Variants of an antibody Fv against Ktr system potassium uptake protein A

The target is the RCK N-terminal domain of Ktr system potassium uptake protein A from Bacillus subtilis: NKQFAVIGLGRFGGSICKELHRMGHEVLAVDINEEKVNAYASYATHAVIANATEENELLSLGIRNFEYVIVAIGANIQASTLTTLLLKELDIPNIWVKAQNYYHHKVLEKIGADRII

The starting Fv, with heavy (H:) and light (L:) chains each numbered sequentially: VH: EVQLVESGGGLVQPGRSLRLSCTASGFDFGWANIDWVRQAPGKGLEWVAEIKGSRNNYHTEYAESVKGRFTISRDDSKSIVYLQMNSLRTEDTALYYCTRLNRMGGLFVVFPDGPVWGKGTTVTVSS VL: DIQMTQSPSSVSASVGDRVTITCRASQSISSNLNWYQQKPGKAPKLLIYKASTLQSGVPSRFSGSGSGTDFTLTISSLQPEDFASYFCQQFYSPPLTFGGGTKVEME

Folding the sequences together gives this model.
């Protein structure tokens, strides 16, 4: 049983959250959108309304204590990239990020994401 | 069912000590922040202390009125939060509630069952 | 510490009345403000969170507004079960201070 944080609760992130929950892992589910957080509250250990592009909010989440952080922010490439950068600066061991296109993928590689999907 | 149950209240003389317990069930206790809130007879609500869960390193916070006299702690293996109250004063007389608020720092945590409050345990500090 | 000044301290009102309760913070707390209802002998019940969002199961006659320092709870048409005490609480930073409360009573 491992601890995962899933940032972004759209189609991809929500599916990951449900699967990790089904597998018995502890899951922190995070989205800036309250409606999405409410939708996944039953599939997470904690579901929190937060802006992952704000470092102080990432720290309030206790993000540094997570082994795996999955960045599944959908269409907002800027938010995805900034969140990934902040997680890298916070020394998260395993940062998995969903890429939106070729150039987004290239940027995530440069930042040092551990797995790009 | 999600529950918090307080115990350990009673009548004590000023200057003495008392330890309150809060037993949790029905939710993931290890990640939860737990707060104590008190209400003096006929008065409003006063926040007393908070102990954070494991993801926030069990950090504690206290109201100034109790700092140095009260200690909040937890035993995650038993799902219990304690409030050790030393050097009790008559103004500590109150109904003490244990609660899981919808809060993580300045952030809002969505719980399907909402915030949880116990029924409270009464502490009376009187000569 | 963030002080929460709540007014009025009491309201005498009749069923059907519109009741407005205000809460003022001594510094900006953004929208980090909850409203609770408390009946005698019972624990507080959350009505509104983050200043304006209605908690599940709470009647729509309750509404909240405000941001920064000034916040308002409104009961659009008072019902018999709404005679109770109401408290605001800031959750921006510890100590998580409450307002002094407002007792809404029949008359």
């Amino acid at each position: 049983n491992k601890q995962f944080a899933v940032i972004g609760l759209g189609r991809f992130g929500g599916s990951i959250c449900k699967e990790l929950h089904r597998m018995g892992h502890e899951v922190l589910a995070v989205d800036i959108n309250e409606e999405k957080v409410n939708a996944y509250a039953s599939y997470a250990t904690h579901a929190v309304i937060a802006n992952a592009t704000e470092e102080n909010e990432l720290l309030s989440l206790g993000i540094r204590n997570f082994e795996y952080v999955i960045v599944a922010i959908g269409a907002n490439i800027q938010a995805s990239t900034l969140t990934t950068l902040l997680l890298k600066e916070l020394d998260i061991p395993n940062i998995w990020v969903k890429a939106q296109n070729y150039y987004h993928h290239k940027v995530l590689e440069k930042i040092g994401a551990d797995r790009i999907i | 069912e999600v529950q918090l149950v307080e115990s350990g209240g009673g009548l004590v003389q000023p200057g003495r000590s008392l330890r309150l317990s809060c037993t949790a069930s029905g939710f993931d206790f290890g990640w939860a922040n737990i707060d104590w809130v008190r209400q003096a007879p006929g008065k409003g609500l006063e926040w007393v202390a908070e102990i954070k869960g494991s993801r926030n390193n069990y950090h504690t916070e206290y109201a100034e009125s109790v700092k140095g006299r009260f200690t909040i702690s937890r035993d995650d293996s038993k799902s219990i939060v304690y409030l050790q109250m030393n050097s009790l004063r008559t103004e500590d007389t109150a109904l003490y509630y244990c609660t899981r608020l919808n809060r993580m720092g300045g952030l809002f945590v969505v719980f399907p069952d909402g915030p949880v409050w116990g029924k409270g345990t009464t502490v009376t500090v009187s000569s | 510490d963030i002080q929460m000044t709540q007014s009025p301290s009491s309201v005498s009102a009749s069923v059907g009345d519109r009741v407005t309760i205000t809460c003022r913070a001594s510094q900006s707390i953004s929208s980090n403000l909850n409203w609770y209802q408390q009946k005698p002998g019972k624990a507080p019940k959350l009505l509104i969170y983050k200043a304006s969002t209605l908690q599940s199961g709470v009647p729509s006659r309750f509404s909240g507004s405000g941001s920064g320092t000034d916040f308002t709870l409104t009961i659009s048409s008072l019902q018999p079960e709404d005679f109770a005490s109401y408290f605001c609480q800031q959750f921006y930073s510890p100590p998580l201070t409450f307002g002094g409360g407002t007792k809404v009573e029949m008359e």

All structures and binding effects described here come from computational prediction, and none has been measured.

Step 1 applies H:Asn57Gln/H:Phe108Leu/H:Val110Ser/L:Tyr49Ser to the starting design, and the result ranks far worse. Originally, H:Val110 nestles among target Val37, Asn38, Ala41 and Ile49, while the backbones of H:Phe108 and H:Val110 hydrogen-bond to a target strand at Ile49 and Ala47. The variant cannot be placed reliably. A small polar serine may suit valine's largely nonpolar niche poorly, but the mutations cannot be separated. The starting design remains the current lead.

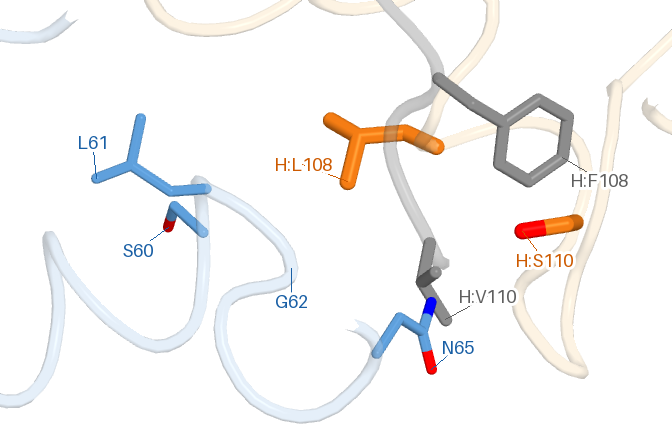
H:Val110Ser and H:Phe108Leu near target Ser60, Leu61 and Asn65, with the old binder laid onto the new pose, old side chains gray, new ones orange and target residues blue. These views use one predicted model apiece and draw its polar contacts as dashes; the text counts only contacts that most of the models share.

Step 2, H:Gly106Pro/H:Phe111Tyr, is expected to help and becomes the current lead. H:Tyr111 keeps the ring contact that phenylalanine made with target His46 and adds a hydrogen bond to it. H:Pro106 only grazes target Ser60, where glycine had no lasting contact, but proline may stiffen the CDR-H3 loop. Either effect could account for the gain.

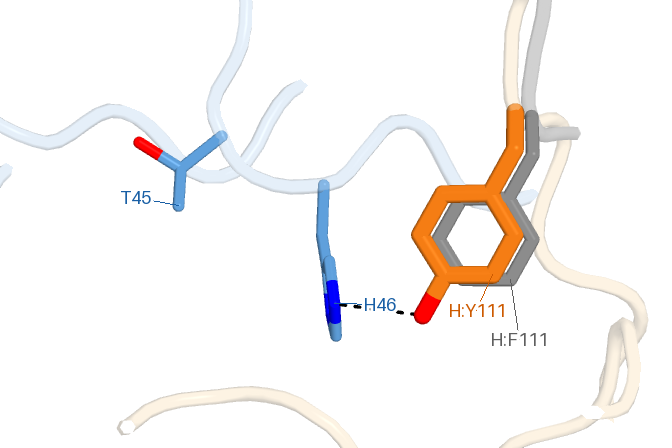
H:Phe111Tyr beside target Thr45 and His46.

With H:Pro112Phe/L:Thr53Tyr, step 3 is far less likely to bind, by the model, and is set aside. In the current lead, H:Pro112 rests against target Ala41 and Ser42, and L:Thr53 hydrogen-bonds to target Glu34. No trustworthy pose emerges for the variant, so it is only an inference that one or both sites lack room for an aromatic ring.

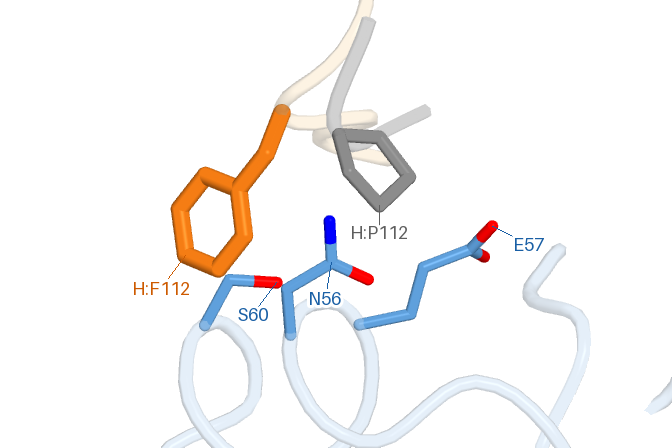
H:Pro112Phe near target Asn56, Glu57 and Ser60, with the old binder laid onto the new pose.

Step 4 tries H:Asp28Lys/H:Phe108Tyr/L:Thr53Ser/L:Pro94Asp, which ranks about the same and is not kept. In CDR-H1, H:Lys28 replaces a like-charge pairing with target Glu26 by a salt bridge. H:Tyr108 and L:Ser53 retain their hydrogen bonds to target Ile49 and Glu34, respectively, but lose their packing, and position L:94 stays off the interface. Gains and losses may cancel, or all may be small.

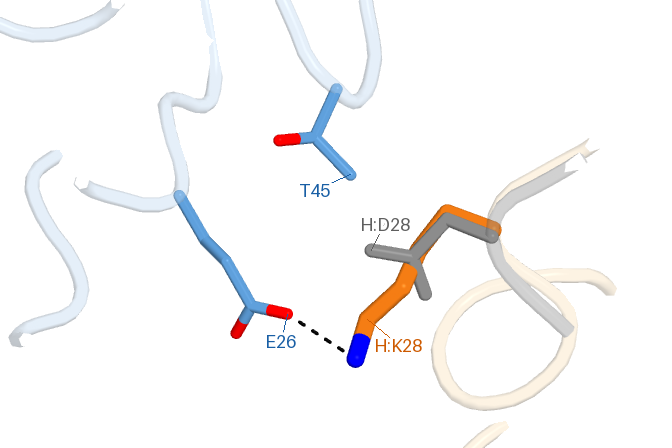
H:Asp28Lys with target Glu26 and Thr45.

Step 5 takes just H:Asp28Lys/H:Phe108Tyr, a pair predicted to be harmless but no improvement, so the current lead stands. Here H:Lys28 touches target Thr45 without forming the salt bridge, which suggests that the bridge is marginal. H:Tyr108 again keeps the backbone bond to target Ile49 while losing its packing there.

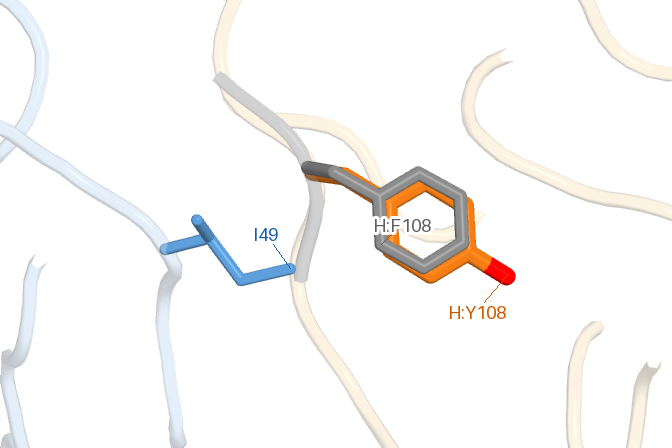
H:Phe108Tyr next to target Ile49.

In step 6, H:Asp28Lys/H:Arg55Leu/H:Phe108Tyr/L:Thr53Ser ranks better, and all four mutations are carried forward. In CDR-H2, H:Leu55 gives up arginine's hydrogen bonds to target Gln3 and the Asn65 backbone, but keeps its own backbone bond to Asn65 and still leans on Phe66. The other three mutations brought no gain in step 4, which points to leucine, provided L:Pro94Asp masked nothing there. A compact nonpolar side chain may suit target Phe66 better than a long charged one.

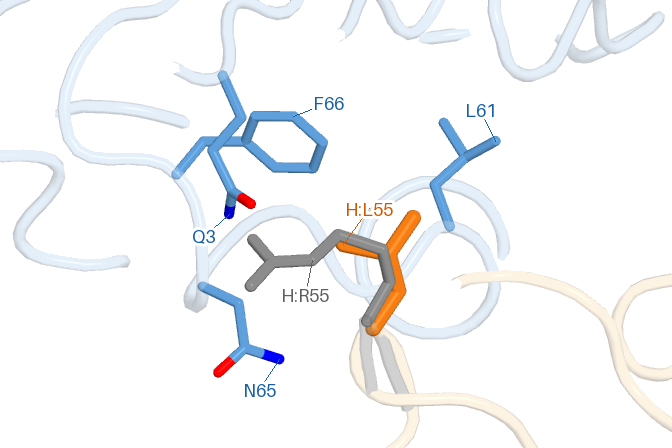
H:Arg55Leu among target Gln3, Leu61, Asn65 and Phe66.

Step 7, H:Ala32Asn/H:Asn56Tyr/H:Val109Gln/H:Tyr111Thr, is expected to hurt badly and is dropped. H:Asn32 and H:Gln109 gain hydrogen bonds to target His46, and H:Tyr56 keeps the bond to the target Ser60 backbone. However, H:Thr111 loses tyrosine's hold on His46, H:Gln109 loses valine's contact with target Val48, and the backbone bond from H:Tyr108 to target Ile49 disappears. New polar contacts apparently cannot replace ring packing and strand pairing.

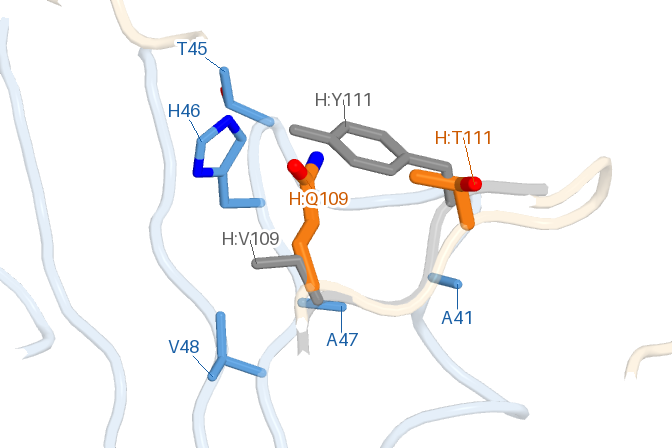
H:Val109Gln and H:Tyr111Thr with target Ala41, His46 and Val48.

Step 8 introduces H:Trp31Tyr/H:Ser54Glu/H:Pro106Gln/H:Leu107Val and ranks far worse than the current lead. H:Trp31 spreads across target Gln3, Glu26, Val27, Leu28, Thr45, His46 and Phe66. Tyrosine hydrogen-bonds to Gln3 and Glu26 but no longer covers the nonpolar members of that patch, and the shorter H:Val107 loses target Ser60. H:Glu54 and H:Gln106 add hydrogen bonds to target Gln3 and Asn56, yet the lost packing probably matters more.

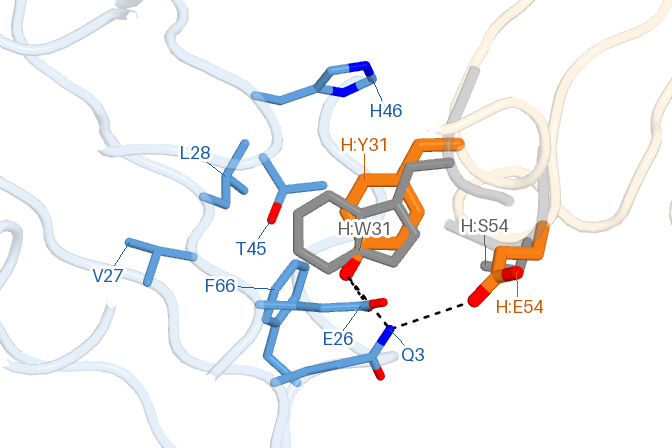
H:Trp31Tyr and H:Ser54Glu with target Gln3, Glu26, Leu28, His46 and Phe66.

H:Lys28Asn/H:Pro106Asn, in step 9, leaves the ranking essentially unchanged and is not adopted. H:Asn28 stays against target Thr45 and hydrogen-bonds to Glu26, while H:Asn106 loses proline's faint contact with target Ser60. Both positions appear tolerant.

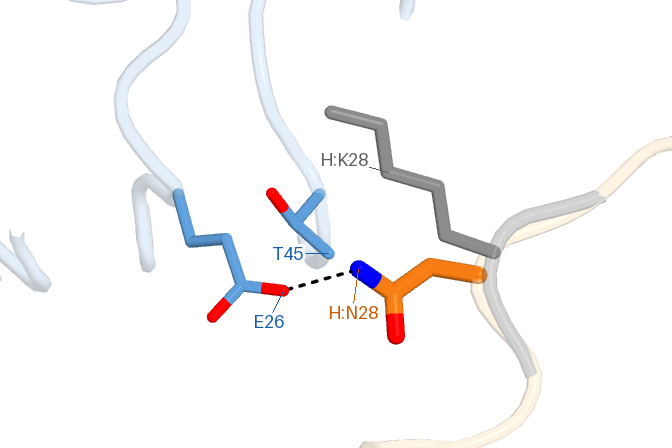
H:Lys28Asn beside target Glu26 and Thr45.

Step 10, H:Asn57Leu/H:Leu107His, is predicted to be harmful and is discarded. Position H:57 only skims target Asn65 either way. H:Leu107 sits in a pocket lined by target Val48, Ala50, Glu57, Ser60 and Leu61, where histidine adds hydrogen bonds to Ser60 and the Ile49 backbone. Meanwhile, H:Tyr108 loses its backbone bond to Ile49 and H:Val110 its packing there, suggesting that histidine fits at the expense of the neighboring strand pairing.

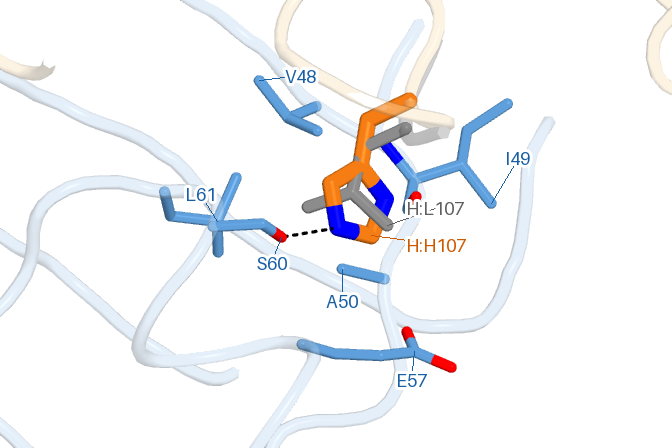
H:Leu107His among target Val48, Ile49, Glu57, Ser60 and Leu61.

Step 11 makes H:Lys28Thr/H:Val110Ile and is about as likely to bind, by the model, so the current lead stays. H:Thr28 touches target Thr45 as lysine did. H:Ile110 reproduces valine's contacts, including the backbone bond to target Ala47, consistent with either branched nonpolar residue fitting here.

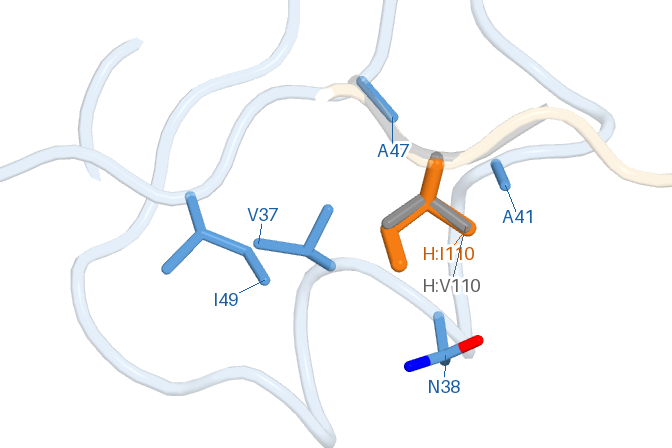
H:Val110Ile with target Val37, Asn38, Ala41, Ala47 and Ile49.

For step 12, H:Asn56Gln/H:Asn102Asp/H:Pro106Gly/L:Pro95Ser is predicted to be neutral and is not retained. H:Gln56 preserves the hydrogen bond to the target Ser60 backbone, and positions H:102 and L:95 have no stable contact before or after. Glycine returns to H:106 at no evident cost, hinting that tyrosine mattered more than proline in step 2.

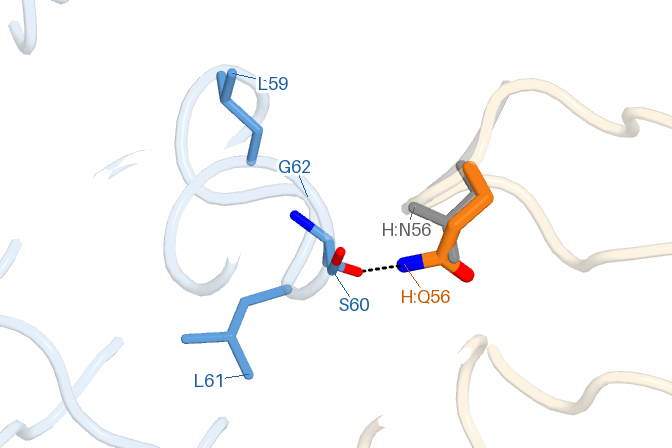
H:Asn56Gln beside target Leu59, Ser60, Leu61 and Gly62.

Step 13, H:Lys52Arg/H:Leu101Ala, ranks slightly better and becomes the current lead. Neither position holds a steady contact with the target in either form. Elsewhere, H:Leu55 gains packing against target Asn65 and H:Tyr108 against target Ile49, while H:Trp31 loses a hydrogen bond to target Glu26. These indirect shifts do not clearly explain the small gain.

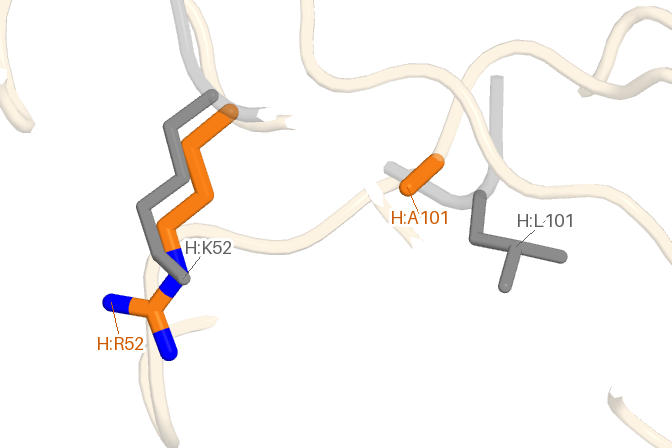
H:Lys52Arg and H:Leu101Ala, with no target residue close enough to draw.

In step 14, H:Pro106Asn/H:Leu107Phe is expected to hurt and is left behind. Phenylalanine reaches the same pocket residues as leucine, but H:Tyr108 loses its backbone bond and packing with target Ile49, and H:Val109 slips off target Val48. Since H:Pro106Asn was tolerated in step 9, the ring is the likelier cause, perhaps displacing the adjacent strand as histidine seemed to do.

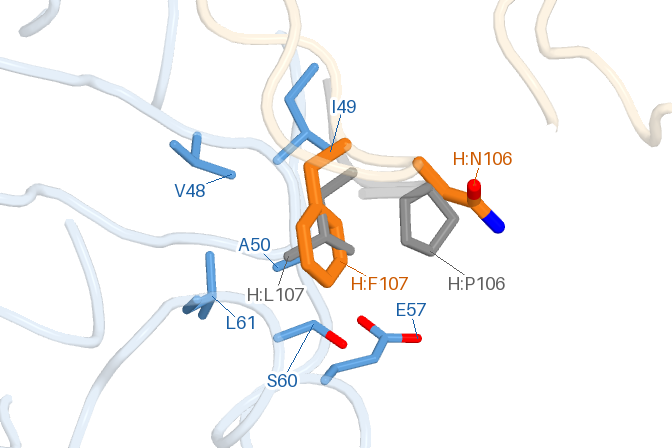
H:Leu107Phe and H:Pro106Asn with target Val48, Ile49, Glu57, Ser60 and Leu61.

Step 15 combines H:Lys28Asn/H:Val110Ile and ranks level with the current lead, which is kept. H:Asn28 again adds a hydrogen bond to target Glu26, and H:Ile110 matches valine's contacts. H:Val109 loses target Val48 here too, so that loss alone is unlikely to explain step 14.

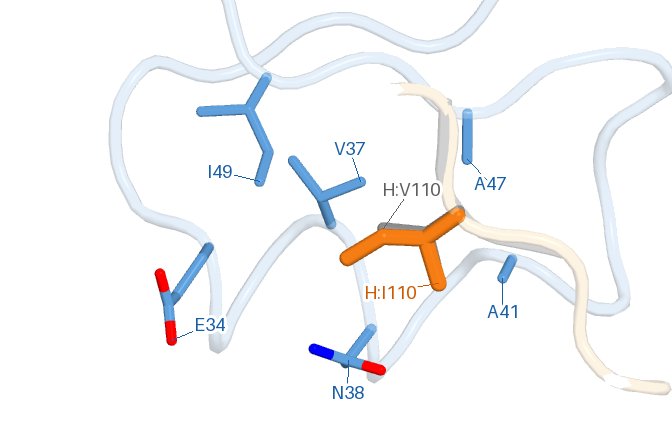
H:Val110Ile near target Val37, Asn38, Ala47 and Ile49.

H:Met104Ile/H:Tyr108Thr, in step 16, is predicted to be harmless, without displacing the current lead. Methionine lay against target His46 and Leu61, whereas isoleucine makes only glancing contacts. H:Thr108 keeps both the backbone bond and packing with target Ile49, so this position seems not to need a ring.

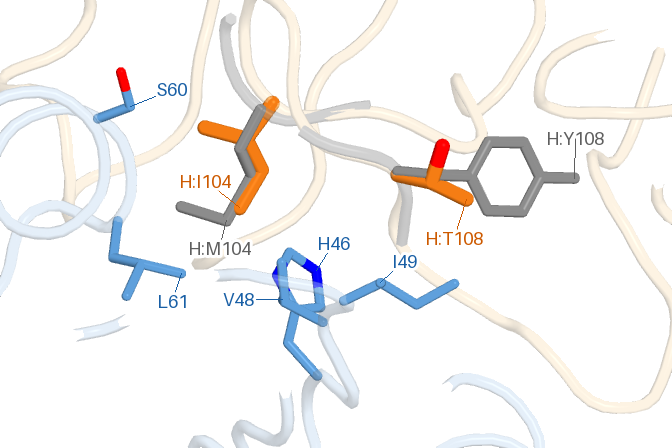
H:Tyr108Thr and H:Met104Ile with target His46, Val48, Ile49 and Leu61.

Step 17 tests H:Leu55Ser/H:Met104Ile, which ranks about the same and is not carried forward. H:Ser55 keeps the backbone bond to target Asn65 but loses packing on Asn65 and Phe66, and H:Ile104 again hardly reaches the target. A salt bridge from H:Lys28 to target Glu26 and a hydrogen bond from H:Asn57 to target Asn65 may compensate. Alternatively, step 6 may owe more to removing arginine than to adding leucine.

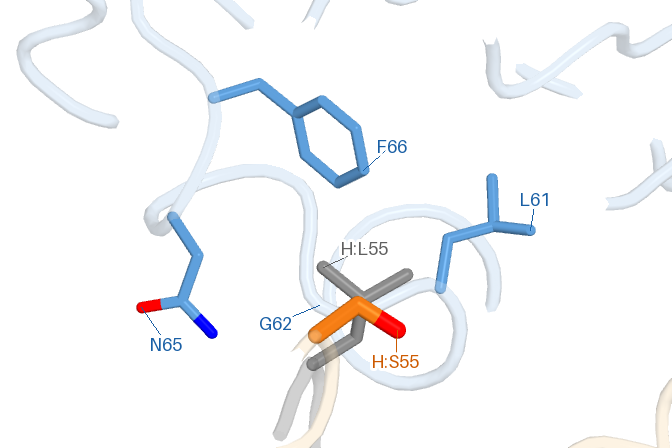
H:Leu55Ser near target Leu61, Asn65 and Phe66.

With H:Trp31Leu/H:Leu55Asn/H:Leu107Lys/H:Tyr111Ser, step 18 is much less likely to bind, by the model, and is rejected. The pose shifts. H:Leu31 covers less of the tryptophan patch, H:Ser111 loses target His46, and H:Lys107 forms a salt bridge with target Glu57 but abandons the pocket's nonpolar residues. H:Asn55 still touches target Phe66. Once more, added polar contacts seem a poor trade for lost packing.

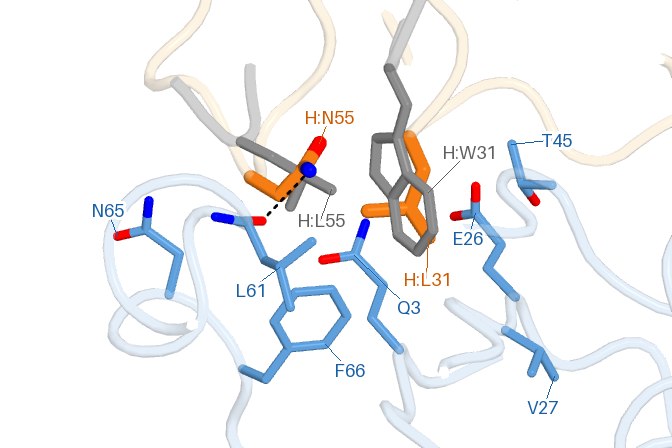
H:Trp31Leu and H:Leu55Asn with target Gln3, Glu26, Thr45, Asn65 and Phe66.

Step 19, H:Trp31Ser/H:Met104Leu/H:Leu107Lys/H:Pro112Ile, is predicted to be very harmful, and the current lead stands. The mutations remove the broad tryptophan ring, put a charge where leucine met target Val48 and Leu61, and replace the proline beside target Ala41 and Ser42. Any of these could contribute, but without a dependable pose the new contacts cannot be read.

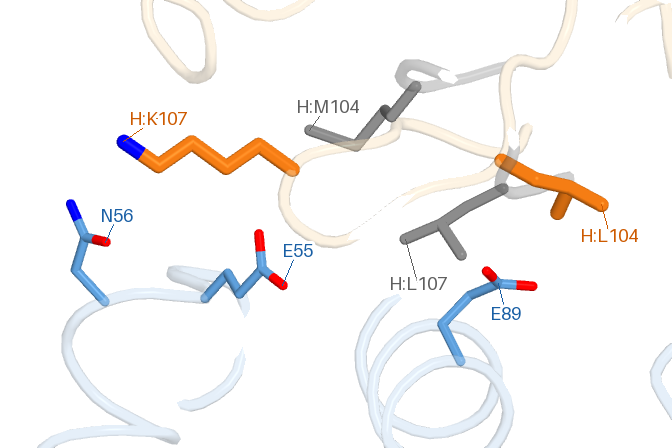
H:Leu107Lys and H:Met104Leu near target Glu55, Asn56 and Glu89, with the old binder laid onto the new pose.

The best design overall comes from step 13 and carries H:Asp28Lys/H:Lys52Arg/H:Arg55Leu/H:Leu101Ala/H:Gly106Pro/H:Phe108Tyr/H:Phe111Tyr/L:Thr53Ser. It ranks far better than the start, and its interface is predicted with confidence.

Its sequence is: VH: EVQLVESGGGLVQPGRSLRLSCTASGFKFGWANIDWVRQAPGKGLEWVAEIRGSLNNYHTEYAESVKGRFTISRDDSKSIVYLQMNSLRTEDTALYYCTRANRMGPLYVVYPDGPVWGKGTTVTVSS VL: DIQMTQSPSSVSASVGDRVTITCRASQSISSNLNWYQQKPGKAPKLLIYKASSLQSGVPSRFSGSGSGTDFTLTISSLQPEDFASYFCQQFYSPPLTFGGGTKVEME

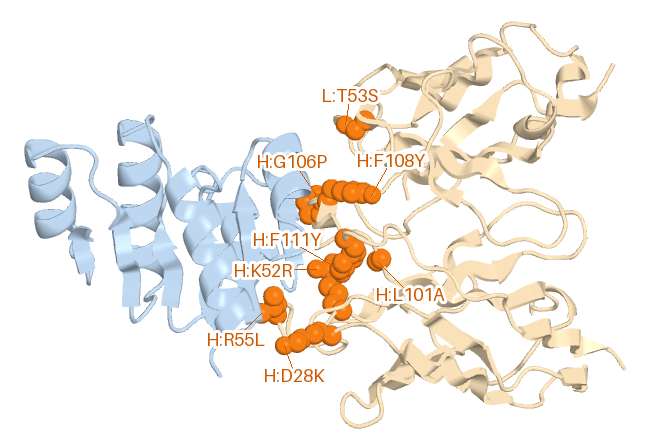
The whole final complex, with the target pale blue, the binder pale orange and side chains that differ from the start as orange spheres.

Against this target, the predictions favor a CDR-H3 that pairs with the target strand, through backbone bonds from H:108 to Ile49 and from H:110 to Ala47. Along it they favor leucine at H:107 for the pocket by target Val48 and Leu61, valine at H:109, valine or isoleucine at H:110, tyrosine at H:111 to pack against and hydrogen-bond with target His46, and proline at H:112. Tryptophan at H:31 covers the broad patch that includes target Leu28 and Phe66. Most of these preferences are inferred from mutations made in groups.

The surrounding positions look more forgiving. H:28 accepts lysine, asparagine or threonine, H:55 leucine or serine, H:56 asparagine or glutamine, and H:108 an aromatic residue or threonine. The light chain plays a smaller part, with serine or threonine at L:53 hydrogen-bonding to target Glu34.

The predictions disfavor variants that shrink H:Trp31 or H:Tyr111, replace H:Leu107 with a ring or a charge, make H:109 or H:110 polar, or add bulk at H:112. Extra hydrogen bonds and salt bridges do not rescue designs that lose the central packing or strand pairing, so those are the features to preserve first.